Mutating an antibody Fv against an ascorbate-specific PTS IIB component

The target was the ascorbate-specific IIB component of a PTS system from Clostridia.

Target sequence: MKIATACGCGLGTCLLLKMTCERALKEMEITNFNVAHGDLGTMINADCDFFVITSDLEKYFDGSGKKYVSVQNVAGTDEMKEKLQTIIEELNL

Starting Fv, numbered sequentially along each chain: VH: EVQLVESGGGLVQPGGSLRLSCAASGFDFSFKSFHWVRQAPGKGLEWVAVVNPYRGRINYADSVKGRFTISADTSKNTAYLQMNSLRAEDTAVYYCSRDHLQMKYALDYWGQGTLVTVSS VL: DIQMTQSPSSLSASVGDRVTITCRASQDIGNNLAWYQQKPGKAPKLLIYSADILLSGVPSRFSGSRSGTDFTLTISSLQPEDFATYYCQQSNYRVFSYTFGQGTKVEIK

Backbone model:
Amino acid sequence: MKIATACGCGLGTCLLLKMTCERALKEMEITNFNVAHGDLGTMINADCDFFVITSDLEKYFDGSGKKYVSVQNVAGTDEMKEKLQTIIEELNL
Amino acid sequence: EVQLVESGGGLVQPGGSLRLSCAASGFDFSFKSFHWVRQAPGKGLEWVAVVNPYRGRINYADSVKGRFTISADTSKNTAYLQMNSLRAEDTAVYYCSRDHLQMKYALDYWGQGTLVTVSS
Amino acid sequence: DIQMTQSPSSLSASVGDRVTITCRASQDIGNNLAWYQQKPGKAPKLLIYSADILLSGVPSRFSGSRSGTDFTLTISSLQPEDFATYYCQQSNYRVFSYTFGQGTKVEIK
Repeated sequence: MKIATACGCGLGTCLLLKMTCERALKEMEITNFNVAHGDLGTMINADCDFFVITSDLEKYFDGSGKKYVSVQNVAGTDEMKEKLQTIIEELNL
Repeated sequence: EVQLVESGGGLVQPGGSLRLSCAASGFDFSFKSFHWVRQAPGKGLEWVAVVNPYRGRINYADSVKGRFTISADTSKNTAYLQMNSLRAEDTAVYYCSRDHLQMKYALDYWGQGTLVTVSS
Repeated sequence: DIQMTQSPSSLSASVGDRVTITCRASQDIGNNLAWYQQKPGKAPKLLIYSADILLSGVPSRFSGSRSGTDFTLTISSLQPEDFATYYCQQSNYRVFSYTFGQGTKVEIK
């Protein structure tokens, strides 16, 4: 499972988003994943199964055909688990 | 270590009620779905009910809808099956099991089961 | 409701035989199919998930395959410890329903 995280802020915030995503996956007992991080410009064309983004980036993904979930809190592990479960189901991953 | 322990089985008359418990340990209870699966003596497995306490989703097999209620108490790491209006065909060993998202919701851990006998 | 039709209901085979058990789904379930082994007096144990992925620790003589709505469990060389009943199960999380096949009892000659 390949996941690309993107945020509209500096790389520190994007790294935190990746770390929250990885923590959530581990607590969900999910294995065999790769999570990449970066700003929107770096990540928008990443080769991945889906994106995890901050909610301010939704407008750049809506209508693009790219699969994504967004979070309000980059450190919110419980929110992240809910969003990850939803998209993994949707994409039958 | 993941463990699921069922309790609450016993002998009950038709039309009676019984409450089963499934005590869970060794994993994050709040984001897993829990299942009850039953097996009548000498028969195959029948899926009965599921609860996902994290997402608040519940469903039942048609054979038990309206009579059985599944629930979970995340503070006690315990799932429950309230069985009302019991019938002879409800006689079975009842297993508690959990699913796993990455395994396409296959049932990766099972309890040892608790026997429910409904006889007049 | 998704019906799972499992066959045969029972079979007898010798140690070393190739054994094949089939399940047919009444509608498309993708790869959302699991196989379980149950020995007398014990809870079922997961063998295969996603139709063809072997759970860690399960012997490599077990394999699964899918062709459309037809699913197959194969034991390439039957061993004495493989005496058990085998079940398929669909896990359709979209409708939140989890139906088992009727089971196949494998007896060792």

All structures and binding effects described here were predicted by computation, not measured in a laboratory.

1. Heavy R55K + R98S + L101I probably impaired binding severely relative to the starting Fv, the first template (the best design so far). In the template, heavy Arg55 formed a salt bridge with target Glu89 and a hydrogen bond with Thr86, heavy Arg98 paired with target Glu29, and heavy Leu101 lay against target Gln85 and Ile88. Serine could not supply a salt bridge, and lysine had fewer donors than arginine. The mutant could not be placed reliably on the target, so these explanations remained inferences.

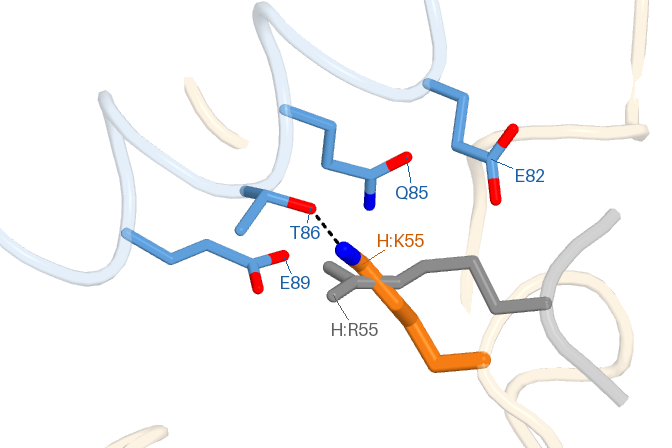
Heavy R55K beside target Glu82, Gln85, Thr86 and Glu89, with the old side chain gray, the new one orange and target residues blue. Throughout, dashed lines are the polar contacts of just the one model drawn; the text goes by what most predictions agree on, which may be fewer bonds.

2. There was reason to expect that heavy F31I + Y105F + light Y93N made binding much weaker. Heavy Phe31 had rested on target Met28. Both tyrosines had leaned on target Glu89 and hydrogen-bonded to it, heavy Tyr105 also bonding to target Gln85 and light Tyr93 to target Asn92. No dependable complex emerged, perhaps because aromatic surface and hydroxyl groups were removed together.

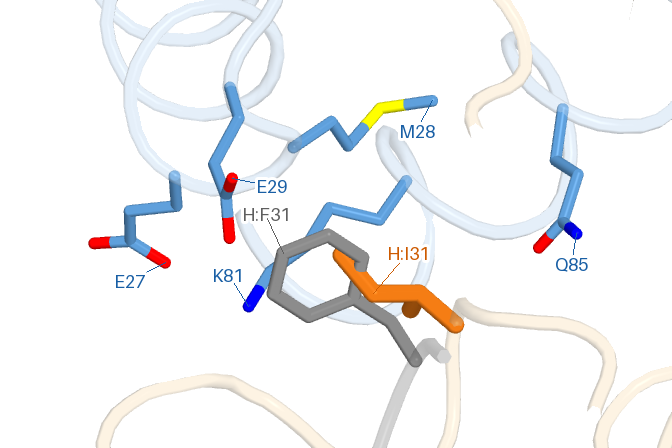
Heavy F31I near target Met28, Lys81 and Gln85.

3. The interface after heavy F31R + N52D + light N32Y was plausibly less stable. Heavy Asn52 had only grazed target Gln85, as light Asn32 had target Asn92. The new contacts were uncertain, but arginine may have suited hydrophobic target Met28 less well than phenylalanine, and aspartate brought negative charge toward an acidic helix.

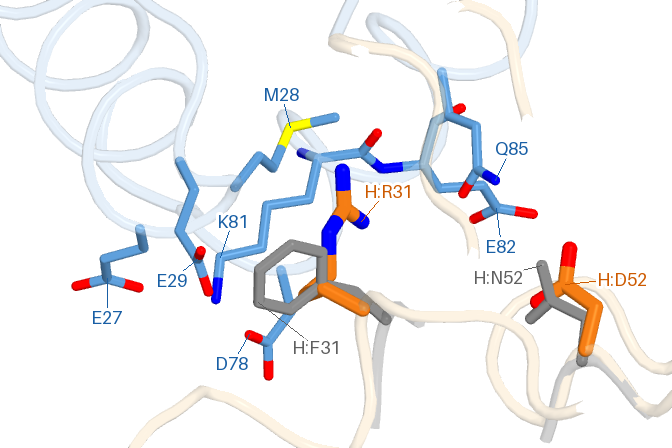
Heavy F31R + N52D, overlaid on the template's pose, near target Met28, Glu82 and Gln85.

4. Heavy F31Y + Y54L + H100I probably weakened binding greatly. Heavy Phe31 and Tyr54 had covered target Met28 and Glu82, respectively, while heavy His100 in CDR-H3 lay against target Glu29 and hydrogen-bonded to its backbone. An isoleucine side chain could offer no such bond, although without a trustworthy structure the blame could not be apportioned.

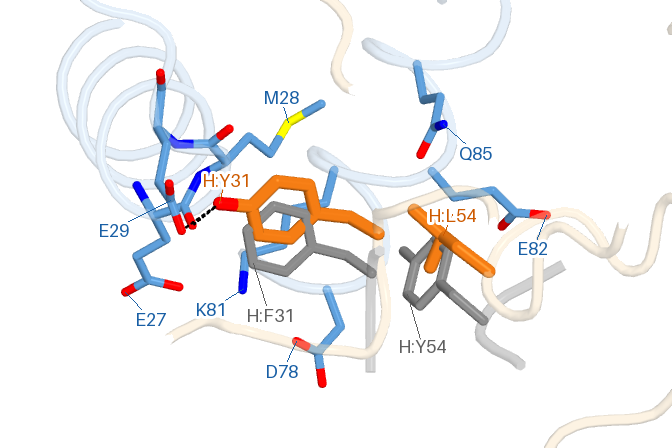
Heavy F31Y + Y54L with target Met28, Lys81, Glu82 and Gln85.

5. There was reason to expect weaker binding from heavy K32R + R55S. Heavy Lys32 in CDR-H1 had bonded to the backbone of target Met28 and paired with Glu29. Arginine kept that charge in a different shape, whereas serine at heavy 55 had neither the charge nor the reach to pair with target Glu89. Either might have mattered, as the mutant's placement was unresolved.

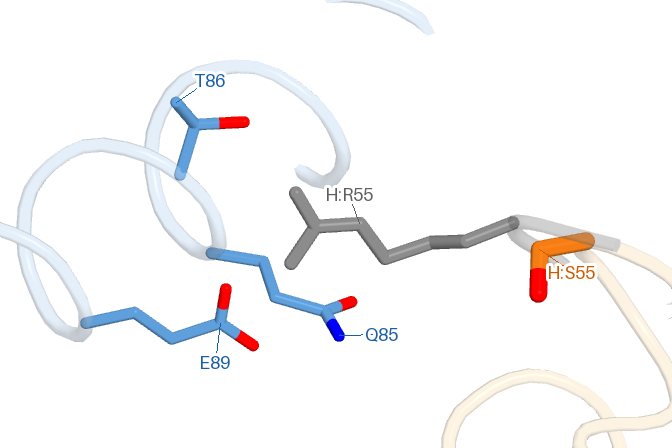
Heavy R55S opposite target Gln85, Thr86 and Glu89.

6. After heavy F27H + H100R, the interface was plausibly less stable. Both positions bordered target Glu29, which heavy Phe27 had merely brushed and heavy His100 had held by its backbone. A positive charge beside a glutamate looked attractive, yet no convincing binding arrangement appeared, suggesting that matching charges was not enough here.

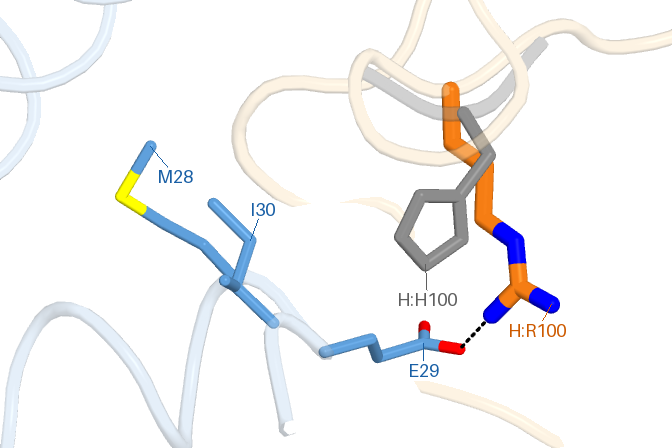
Heavy H100R alongside target Met28, Glu29 and Ile30.

7. Heavy H100A + K104N + light R94S probably did great harm to binding. Heavy Lys104 had hydrogen-bonded to Asn92 and Leu93 at the end of the target chain, and light Arg94 to the backbone of target Glu90. Shorter side chains may have fallen out of reach, while alanine removed the ring beside target Glu29. The modelled complex was too uncertain to confirm this.

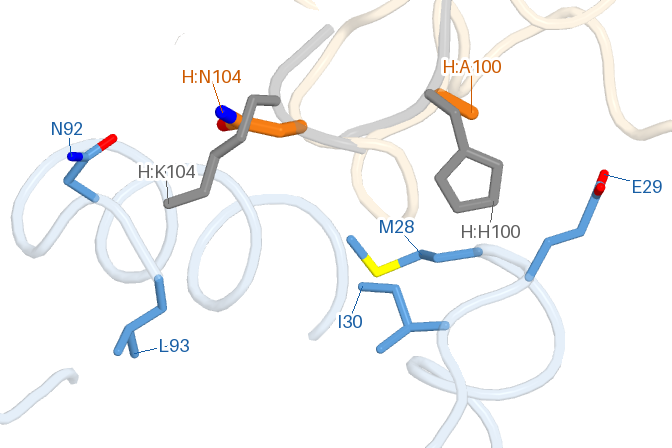
Heavy H100A + K104N, superimposed on the template's pose, with target Glu29, Asn92 and Leu93.

8. There was reason to expect that heavy Y54F + L107M + light Y93F made binding stronger. Heavy Phe54 kept the tyrosine's contact with target Glu82 and also reached Asp78. Light Phe93 stayed against target Glu89 but gave up the hydrogen bonds to its backbone and to Asn92. Heavy 107 had no lasting target contact before or after. The rings thus seemed more useful than their hydroxyls, though no single mutation could be credited. This mutant became the template.

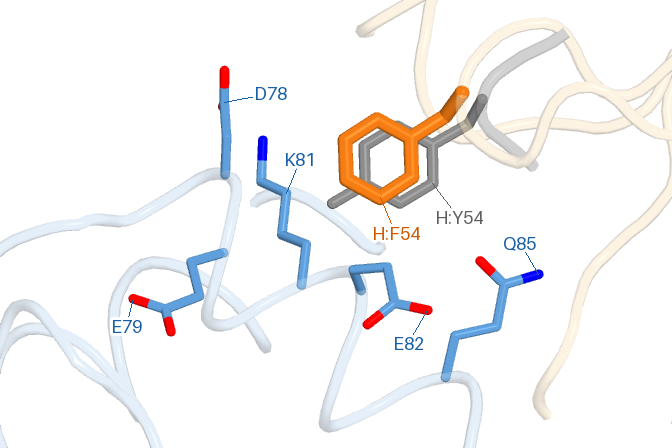
Heavy Y54F near target Asp78, Glu82 and Gln85.

9. The interface after heavy R55D + H100I was plausibly less stable. In the new template, heavy Arg55 bridged target Glu82 and Glu89, whereas aspartate only hydrogen-bonded to target Gln85. Heavy Ile100 lost the backbone bond to target Glu29 and scarcely met that residue. Heavy Arg57 picked up a salt bridge with target Glu89, apparently too little compensation.

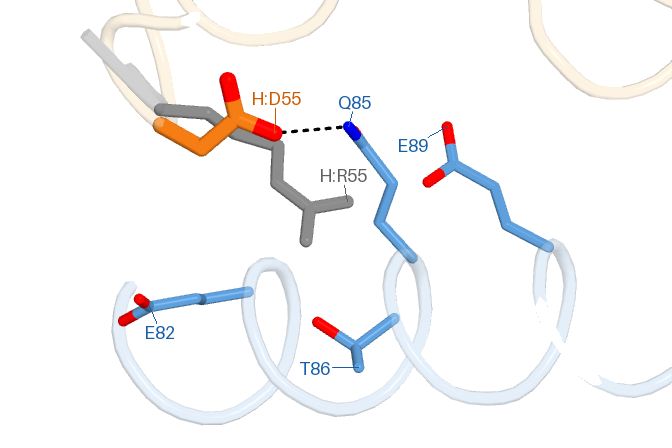
Heavy R55D facing target Glu82, Gln85, Thr86 and Glu89.

10. Heavy S30K + H100M + Q102E probably impaired binding severely. Heavy Ser30 had made no persistent contact, while heavy Gln102 had rested on target Ile30 and hydrogen-bonded to Thr31. Methionine lacked the polar ring that heavy His100 had set against target Glu29. The hold on this target loop may have failed, but no reliable structure was available to show it.

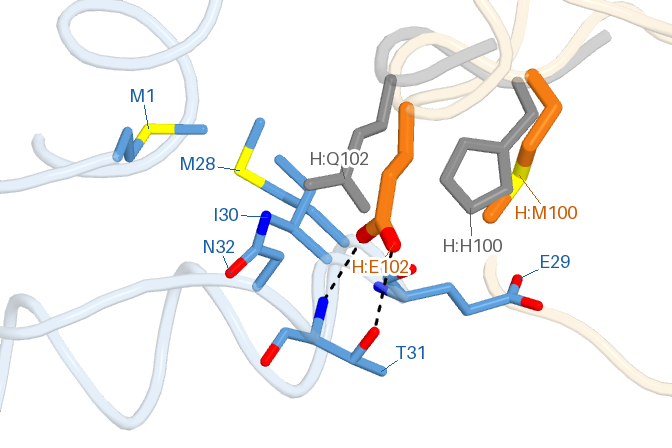
Heavy H100M + Q102E along target Glu29, Ile30, Thr31 and Asn32.

11. There was reason to expect that heavy S30K + R55D + Q102E strengthened binding. Heavy Lys30 gained a salt bridge with target Glu82. Heavy Glu102 kept the glutamine's contacts and added a backbone bond to target Asn32, as suits a carboxylate facing backbone NH groups. These gains seemingly outweighed the costs: heavy Asp55 lost the arginine's salt bridges and sat near like-charged target Glu89, and heavy Tyr105 lost its hydrogen bonds. Mutant 10 shared S30K + Q102E, so the contrast suggested that keeping heavy His100 mattered, although heavy 55 also differed. All three mutations were carried forward.

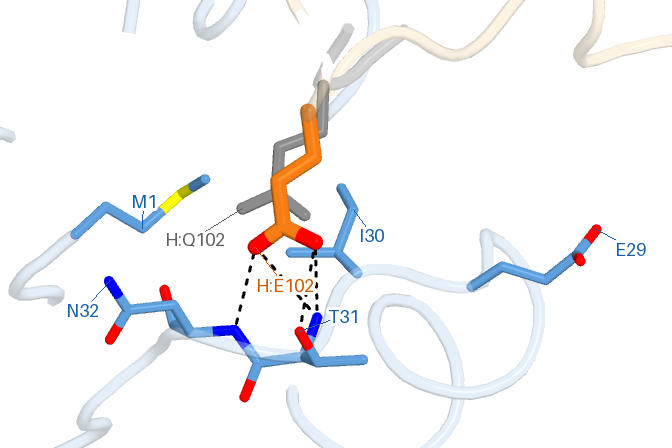
Heavy Q102E beside target Ile30, Thr31 and Asn32.

12. The interface after heavy D99G + light L55H was plausibly more stable. Neither position steadily touched the target before or after, so direct contacts did not explain the result. Elsewhere, heavy Phe31 gained contact with target Gln85, heavy Leu101 reached target Glu89, and heavy Tyr105 recovered its bond to target Gln85. Glycine may have let CDR-H3 settle differently, but its effect was not isolated. This mutant became the template.

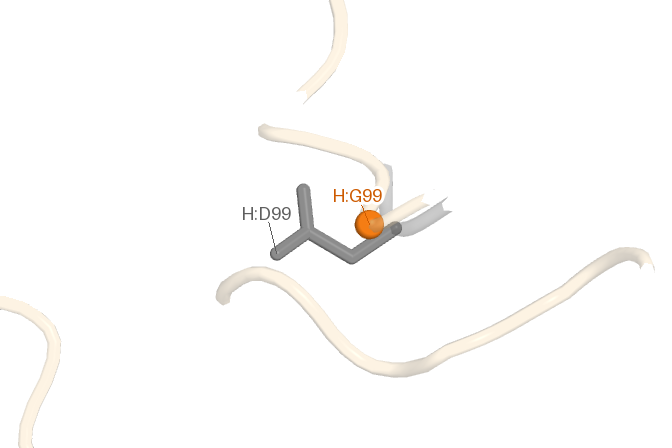
Heavy D99G, with no target residue near enough to be drawn.

13. Heavy F27T + E102T + light R94E probably impaired binding. Heavy 27 still only skimmed target Glu29, and light 94 had no steady contact in either template or mutant. The clearest change was at heavy 102, where threonine stayed on target Ile30 but lost the bonds to Thr31 and Asn32, presumably being too short to make them.

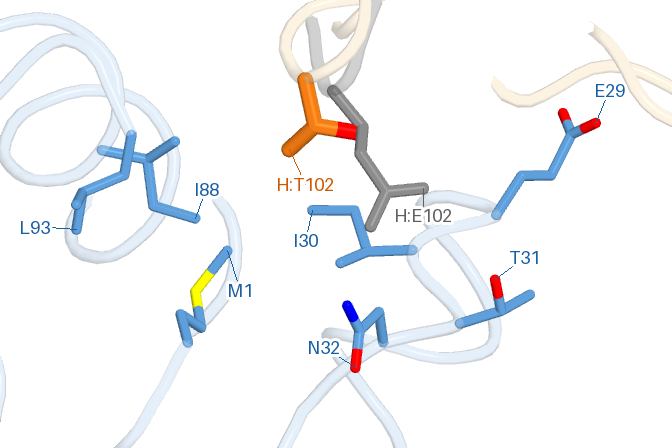
Heavy E102T with target Ile30, Thr31 and Asn32.

14. There was reason to expect that heavy H100R + Y105Q made binding weaker. Heavy Arg100 reproduced the histidine's contacts with target Glu29. Heavy Gln105, however, lost the tyrosine's packing against target Glu89 and its bonds to Gln85 and Glu89. Heavy Glu102 also let go of target Thr31, suggesting that the disturbance spread along CDR-H3.

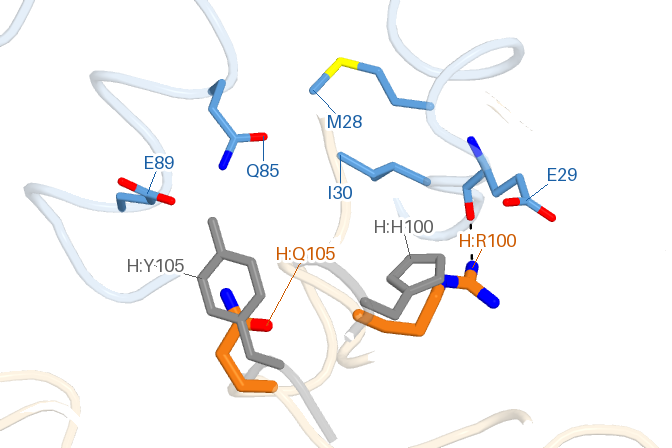
Heavy H100R + Y105Q near target Glu29, Gln85 and Glu89.

15. After heavy L101I + E102D + light S91I, the interface was plausibly far less stable. Heavy Ile101 kept target Ile88 and Glu89 but exchanged Gln85 for Ile30, and light 91 remained without steady contact. Heavy Asp102 still touched target Ile30 but, like threonine, lost the bonds to Thr31 and Asn32. Since the charge was unchanged, those bonds appeared to depend on length.

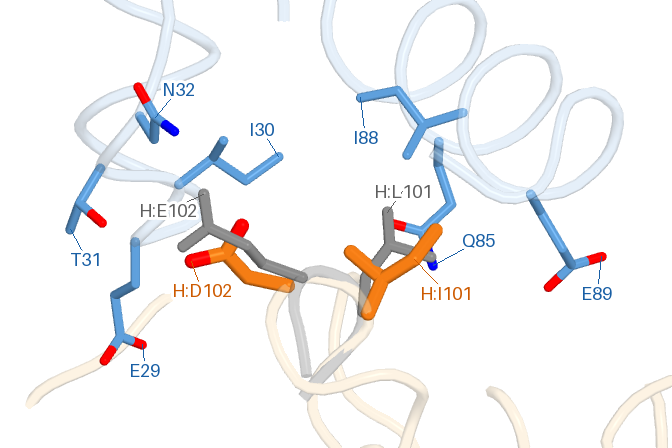
Heavy L101I + E102D among target Ile30, Thr31, Asn32, Gln85 and Ile88.

16. Heavy F54R + H100E + Y105F was predicted to impair binding severely. Arginine replaced a ring lying on target Glu82 and Gln85, glutamate put negative charge where histidine had met target Glu29, and phenylalanine removed the hydroxyl that had bonded to target Gln85 and Glu89. Each was a possible cause, but the mutant's binding geometry could not be established.

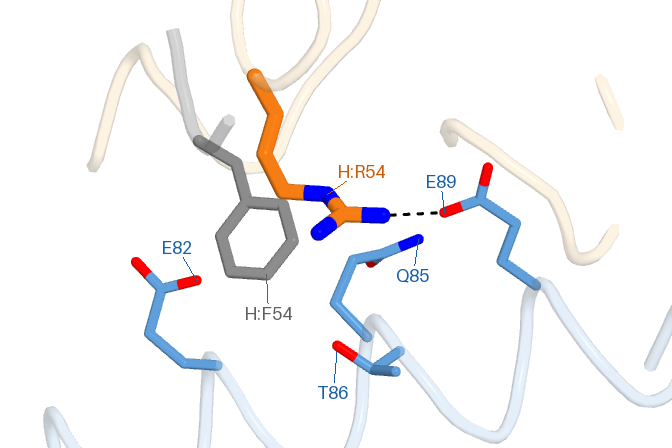
Heavy F54R beside target Glu82, Gln85, Thr86 and Glu89.

The best design overall was mutant 12, predicted to bind far better than the starting Fv and modelled with a well-defined interface. It carried heavy S30K + Y54F + R55D + D99G + Q102E + L107M and light L55H + Y93F.

Final sequence: VH: EVQLVESGGGLVQPGGSLRLSCAASGFDFKFKSFHWVRQAPGKGLEWVAVVNPFDGRINYADSVKGRFTISADTSKNTAYLQMNSLRAEDTAVYYCSRGHLEMKYAMDYWGQGTLVTVSS VL: DIQMTQSPSSLSASVGDRVTITCRASQDIGNNLAWYQQKPGKAPKLLIYSADILHSGVPSRFSGSRSGTDFTLTISSLQPEDFATYYCQQSNFRVFSYTFGQGTKVEIK

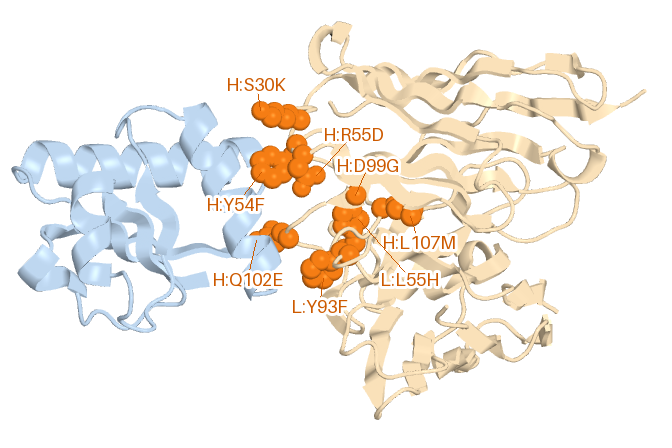
The whole final complex, with the target pale blue, the binder pale orange and side chains that differ from the start as orange spheres.

The predictions favored a binder that held both the target's Met28 to Asn32 segment and its helix from Asp78 to Glu89. Along the first, they favored positive heavy Lys32 and Arg98 together with the polar ring of His100 around target Glu29. At heavy 102 they favored a long hydrogen-bonding side chain, with glutamate reaching both target Thr31 and Asn32.

Along the helix, they favored aromatic or hydrophobic side chains at heavy Phe31, Phe54, Leu101 and light Phe93, and a ring with a hydroxyl at heavy Tyr105. Positive heavy Lys30 and Arg57 paired with target Glu82 and Glu89, while heavy Lys104 bonded to target Asn92 just beyond the helix. A positive charge at heavy 55 appeared dispensable in the right setting.

The predictions argued against replacing heavy His100, Phe31, Leu101 or Tyr105, and against shortening heavy 102. Every mutant that did so was predicted to bind less well, although each also carried other mutations that could have shared the blame.